Side-chain replacements in a minibinder against an archaeal MPN domain-containing protein

The target was an MPN domain-containing protein from Archaea.

Target sequence: MSRRKVWGIEREVLEMINQASRRTHPLEFVAAMRAEEGVIYELVLLPGSISSEGSATFPSFNLPIDLSIVGSVHSHPGPSNEPSEADLHLFSSYGSTHIITCVPYDMSSWRCYDRQGRPVELQVV

Starting binder sequence: SAANARRAAQGMLRALFKGSPKGAVRFLEAMSSAALTADQRRLRDEAIRLTREYDRDRDSLSPDERELRERRIRRVFTVLLILLKPQN

Predicted starting complex, target first:
Amino acid sequence: MSRRKVWGIEREVLEMINQASRRTHPLEFVAAMRAEEGVIYELVLLPGSISSEGSATFPSFNLPIDLSIVGSVHSHPGPSNEPSEADLHLFSSYGSTHIITCVPYDMSSWRCYDRQGRPVELQVV
Amino acid sequence: SAANARRAAQGMLRALFKGSPKGAVRFLEAMSSAALTADQRRLRDEAIRLTREYDRDRDSLSPDERELRERRIRRVFTVLLILLKPQN
């Protein structure tokens, strides 16, 4: 039931991602995302999301069992939202749906990727 | 101070992660209003109100109604936590 393919994201979630990324800059922001009926509706902050350590480390092995969590989001402090090698390892090991945003952290700055790091289009709802 | 705000934010995160918005409210109630911006104060007050109203009403709500209330509470806490992060 909760394993429907992600096709959309609420505009407010993207706005929160970009606001959090701007406030975290030049450090990376990292969080998890929750979806219902294929639409990402909630940003799930993690202990590392507000850490003072400065590294965007996704603690995949400490997440609770929660079938509504579909993947991750993080920011790049530069102008590229393309995944790094480390990002690709994360995407392959956790979740089906991943977002990267980048400078200047606006509605044109994000891209969505599948588990293999291939670009995926989401409808903004 | 900024260090105290970060410790409170981490406490709120851990409480929310364990499903205890009442625990997260206790961190908010301990924060000095002088340490908060106007937007942060409004969100704090809303988080406290929504959590108390939910605690009052919870036993009379359906599972779907509980999920909607909890989702709204989590959203308010999420925005507050984002605003508590220091800007560069």

All structures and binding outcomes described here were predicted by computation, and none was measured experimentally.

Round 1. With F17M in the binder, binding was expected to fall sharply relative to the starting sequence, which served as the working design. F17, in helix 1, had only grazed target L45 and N62, and the variant could not be placed reliably on the target. Such light contacts did not explain so large a loss. F17 was retained.

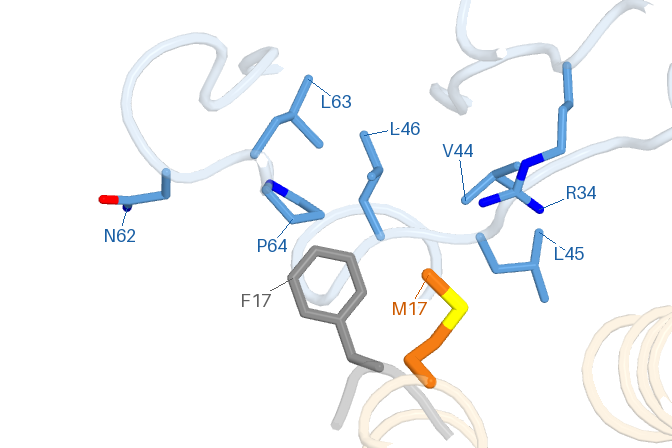
F17M laid onto the earlier pose near target V44, L45 and N62, with the old side chain gray, the new one orange and target residues blue. Throughout, dashed lines are the polar contacts of just the one model drawn; the description keeps to bonds found in a majority of the models.

Round 2. The predicted change in binding for I82K was a large decrease. In binder helix 4, I82 had packed against target M16, Q19 and A20 and made a backbone hydrogen bond to R23. The variant had no dependable pose, plausibly because a charged lysine suited this largely nonpolar patch poorly. Isoleucine stayed.

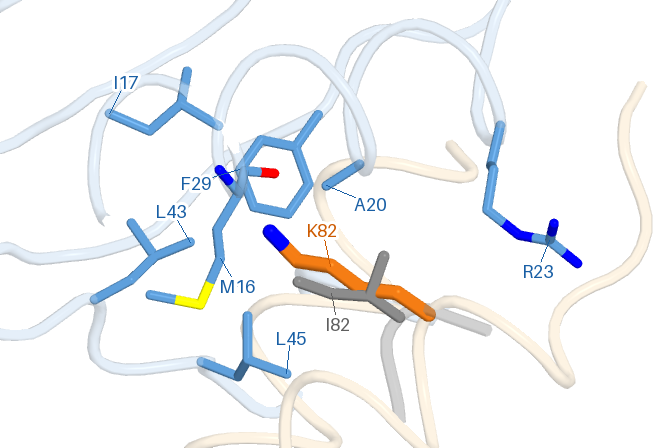
I82K laid onto the earlier pose, with target M16, A20, R23 and L45.

Round 3. R71I/R75K, compared with the working design, produced much looser modelled binding. In helix 4, binder R71 had formed a salt bridge with target E36 and rested on Y41. Binder R75 had paired with target E10 and E12 and hydrogen-bonded to the Y41 backbone. No convincing complex emerged, and the pair was dropped. Weaker pairing with this acidic surface was a possible cause, although the round did not separate the replacements.

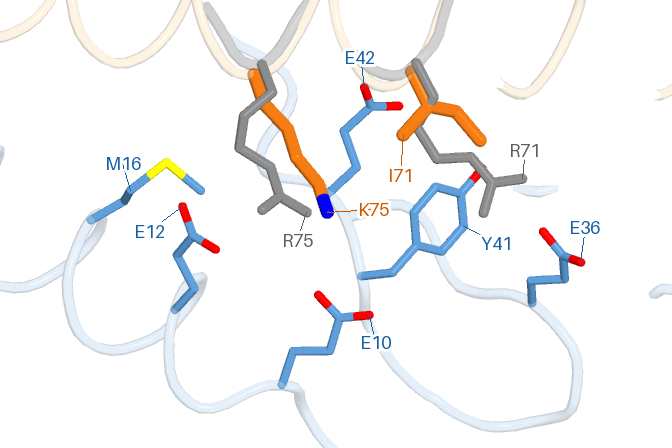
R71I/R75K laid onto the earlier pose, with target E10, E12, E36 and Y41.

Round 4. R6K appeared to impair predicted binding severely. Binder R6, in helix 1, had made only glancing contact with target S52, and lysine preserved its charge, yet the variant's position on the target was uncertain. The contacts offered no explanation, and the working design was unchanged.

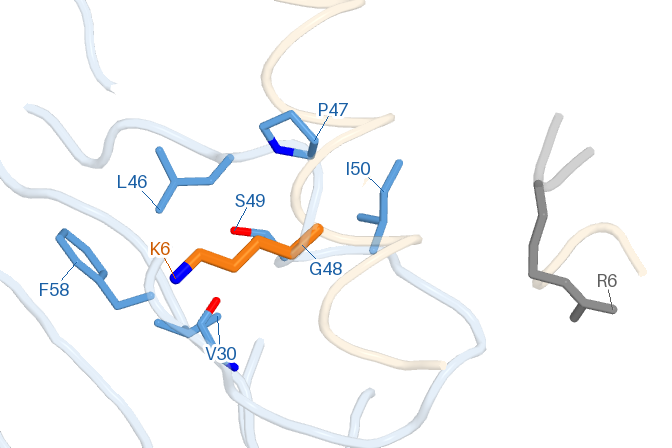
R6K laid onto the earlier pose, with target P47, G48, S49 and I50.

Round 5. Once D64R was introduced, binding was expected to increase greatly relative to the working design. Binder D64, in helix 4, had no lasting contact with the target, whereas arginine formed a salt bridge with target E36. Elsewhere, binder F17 gained packing against target V44. Exchanging a short acidic side chain for a long basic one probably extended the charge match with the target's acidic strand. D64R was carried forward.

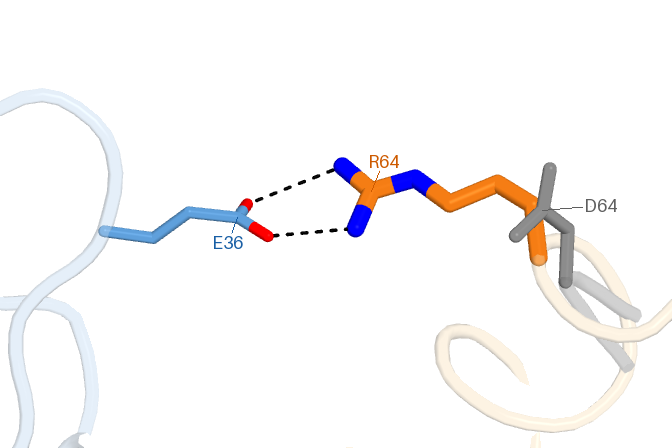
D64R beside target E36.

Round 6. For F17M/V79K, the computed change in binding was an increase. Binder F17 had been packing on target V44 and P64, while M17 merely brushed P47. In helix 4, binder K79 kept the contact that valine had made with target M16 and added packing and a salt bridge with E12. Binder I82 lost its contact with target L45. Lysine seemed suited to this boundary, where its carbon chain could lie on methionine and its charged tip reach glutamate, but it was never tested alone. The contacts did not show why F17M, costly in round 1, was tolerated alongside R64 and K79. Both replacements entered the working design.

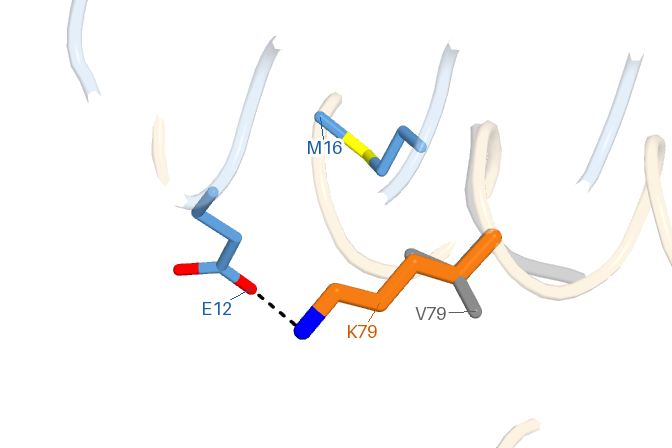
V79K beside target E12 and M16.

Round 7. K85T, set against the working design, gave roughly equivalent predicted binding. In the loop after helix 4, binder K85 had packed on target T24 and hydrogen-bonded to the S51 backbone. Threonine gave these up but kept the backbone hydrogen bond to target R23, while binder N88 gained one to the backbone of target T24. The lysine side chain thus seemed dispensable, but with no advantage K85T was not adopted.

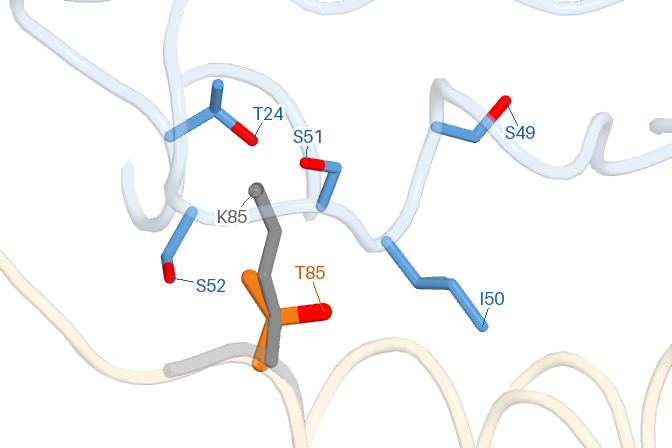
K85T with target T24, S49, I50 and S51.

Round 8. I82W/Q87Y appeared to weaken modelled binding greatly. Binder W82 still touched target A20, but traded M16, Q19 and the backbone hydrogen bond to R23 for packing on F29 and S49. In the binder's terminal loop, Q87 had rested on target R23, whereas Y87 lay against T24 and I50. Binder K85 also lost its hold on target R23 and T24. The bulky rings may have displaced this end of the binder, though neither could be blamed individually. Both were discarded.

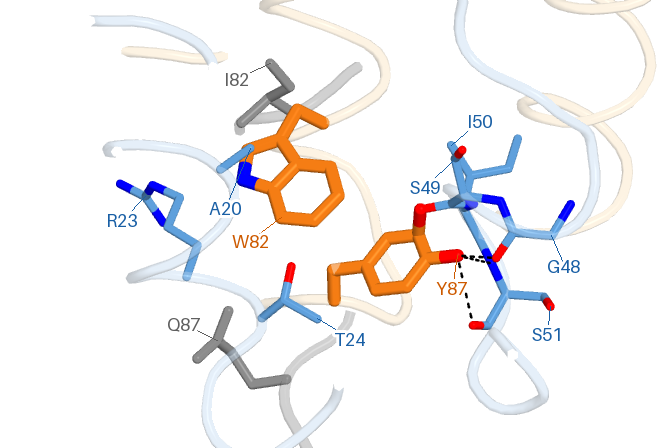
I82W/Q87Y with target A20, R23, T24, S49 and I50.

Round 9. With R71I/T78W in place, binding was expected to drop far below that of the working design. Binder I71 kept the packing on target Y41 but could not form the salt bridge with E36. Further along helix 4, T78 had touched target L45, and tryptophan added packing on E42 and V44, with hydrogen bonds to E42 and the L43 backbone. Binder R75 lost contact with target M16. The missing salt bridge may have outweighed the new contacts, which would also fit round 3, but R71I was never isolated. The pair was rejected.

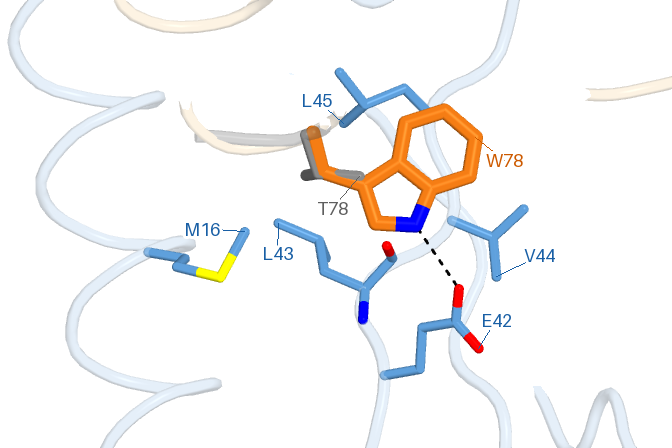
T78W with target E42, L43, V44 and L45.

Round 10. The predicted change in binding for A9S was essentially nil. Alanine and serine alike only skimmed target I50 from binder helix 1, so the added hydroxyl presumably had little to gain or disturb. The working design kept A9.

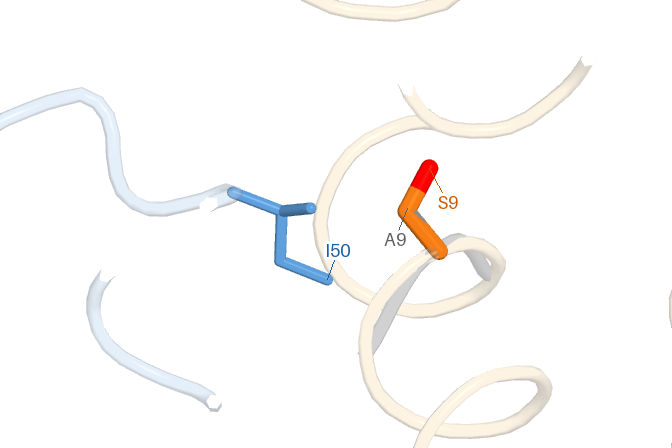
A9S beside target I50.

Round 11. R75A, compared with the working design, produced far looser computed binding. Binder R75 had formed salt bridges with target E10 and E12, packed on E12 and M16, and hydrogen-bonded to the Y41 backbone. Alanine had neither the charge nor the reach for this role, which probably explained why no reliable binding arrangement was found. Arginine was retained.

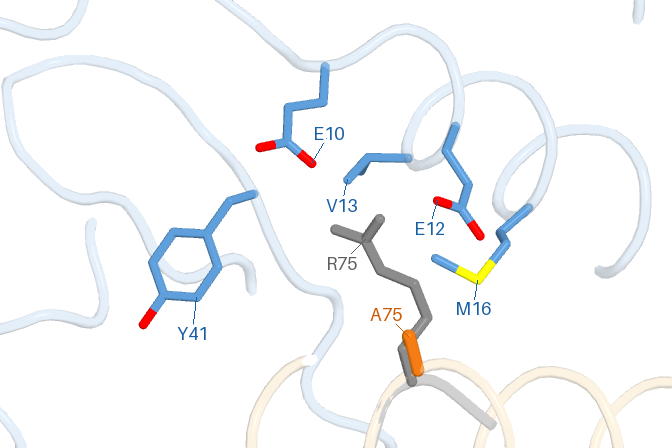
R75A with target E10, E12, M16 and Y41.

Round 12. T78Y appeared to have little effect on predicted binding. Where binder T78 had packed on target L45, tyrosine spread across E42, L43, V44 and L45. The position evidently had room for an aromatic ring, but broader contact brought no clear benefit, and T78 stayed. This tolerance cast further suspicion on R71I in round 9, without clearing the larger tryptophan.

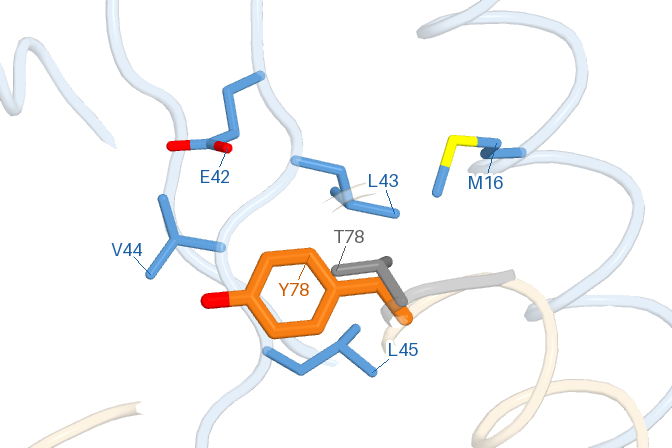
T78Y with target E42, L43, V44 and L45.

Round 13. Once R75K was made, binding was expected to stay about level with the working design. Lysine kept the packing and salt bridge with target E12 but lost the contacts with E10, M16 and Y41. In the binder's loop, N88 gained a hydrogen bond to the backbone of target T24, and K85 lost its bond to target S51. A long positive side chain reaching target E12 seemed sufficient, at least with binder R64 and K79 present, as they had not been in round 3. The replacement was not carried forward.

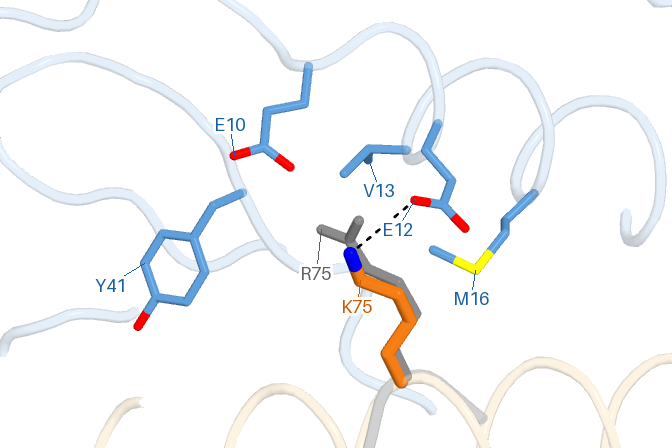
R75K with target E10, E12, M16 and Y41.

Round 14. For L81M, the modelled change in binding was negligible. Binder L81, in helix 4, had lain against target L45 and I50. Methionine kept only the L45 contact, while binder T78 gained packing on target M16. Either hydrophobic side chain apparently served this nonpolar surface, and leucine remained.

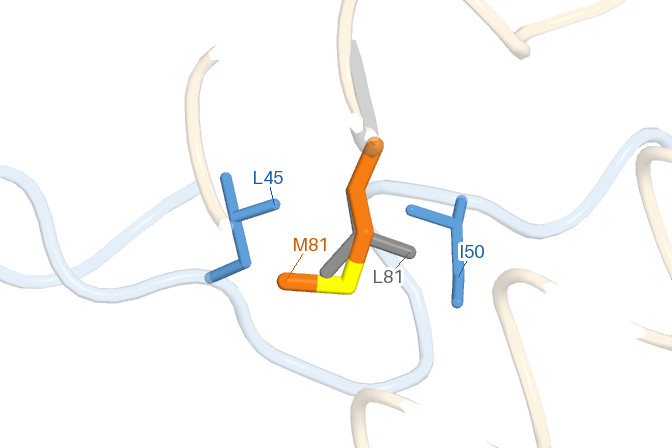
L81M beside target L45 and I50.

Round 15. L83E/Q87D gave predicted binding comparable to that of the working design. Binder L83, at the end of helix 4, had made a backbone hydrogen bond to target R23, and binder Q87 had packed on the same arginine. Each acidic replacement formed a salt bridge with it, and E83 also hydrogen-bonded to target Q19, while binder R75 lost its packing on target M16. The new charge pairs may only have repaid the cost of shedding water. Neither replacement was kept.

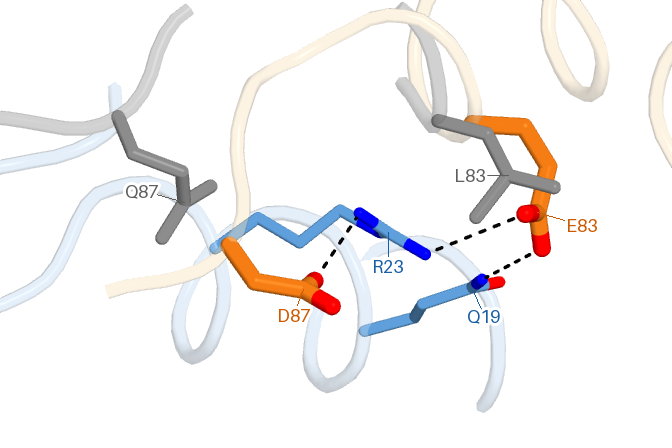
L83E/Q87D with target Q19 and R23.

Round 16. R75Y/K79R appeared to impair computed binding heavily. Binder R75 and K79 had each paired with target E12 and packed on M16, with R75 also reaching target E10 and Y41. The variant yielded no trustworthy pose. Loss of the positive charge at binder position 75 was a likely cause, in keeping with the alanine and lysine results, but a contribution from K79R could not be excluded. The pair was set aside.

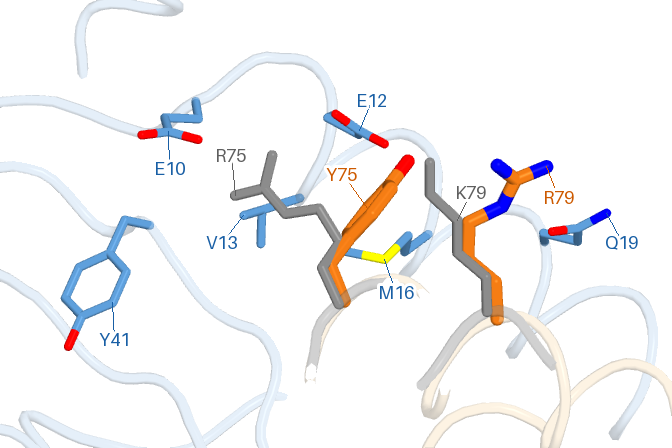
R75Y/K79R laid onto the earlier pose, with target E10, E12, M16 and Y41.

The best design overall was the working design from round 6, carrying F17M/D64R/V79K. It was predicted to bind far better than the start, and its interface was modelled with confidence.

Final binder sequence: SAANARRAAQGMLRALMKGSPKGAVRFLEAMSSAALTADQRRLRDEAIRLTREYDRDRDSLSPRERELRERRIRRVFTKLLILLKPQN

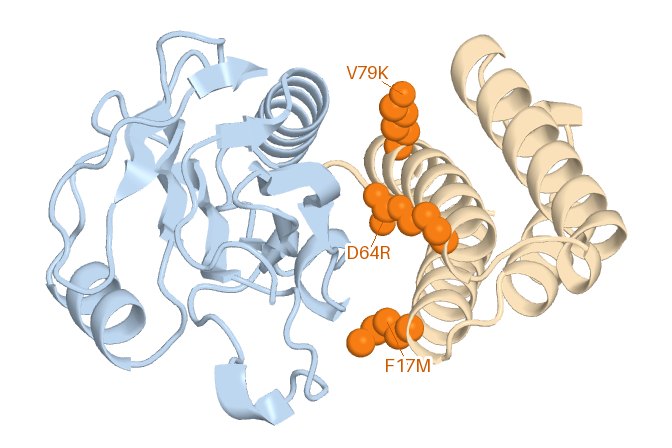
The whole final complex, with the target pale blue, the binder pale orange and the side chains changed by F17M/D64R/V79K as orange spheres.

The predictions favored a binder that presented long, positive side chains along helix 4 to target E10, E12 and E36. Arginine at binder position 64 gave the only gain traceable to a single replacement. Position 75 accepted arginine or lysine, whereas variants with alanine or tyrosine there fared badly. Binder R71 and K79 fitted the same pattern, although their evidence came from paired replacements.

Beside these charges, the favored design laid binder I82 on target M16 and A20, and binder L13, T78 and L81 on the target stretch from L45 to I50. Position 82 seemed best served by a medium-sized hydrophobic side chain. Tyrosine at 78 and methionine at 81 were tolerated without predicted gain, as were acidic residues facing target R23.

The predictions argued against lysine at binder position 82, the bulky pair I82W/Q87Y, and variants that removed the positive charge at 71 or 75. They also urged care in helix 1, where R6K and F17M each greatly weakened the starting design's predicted binding despite their slight contact with the target.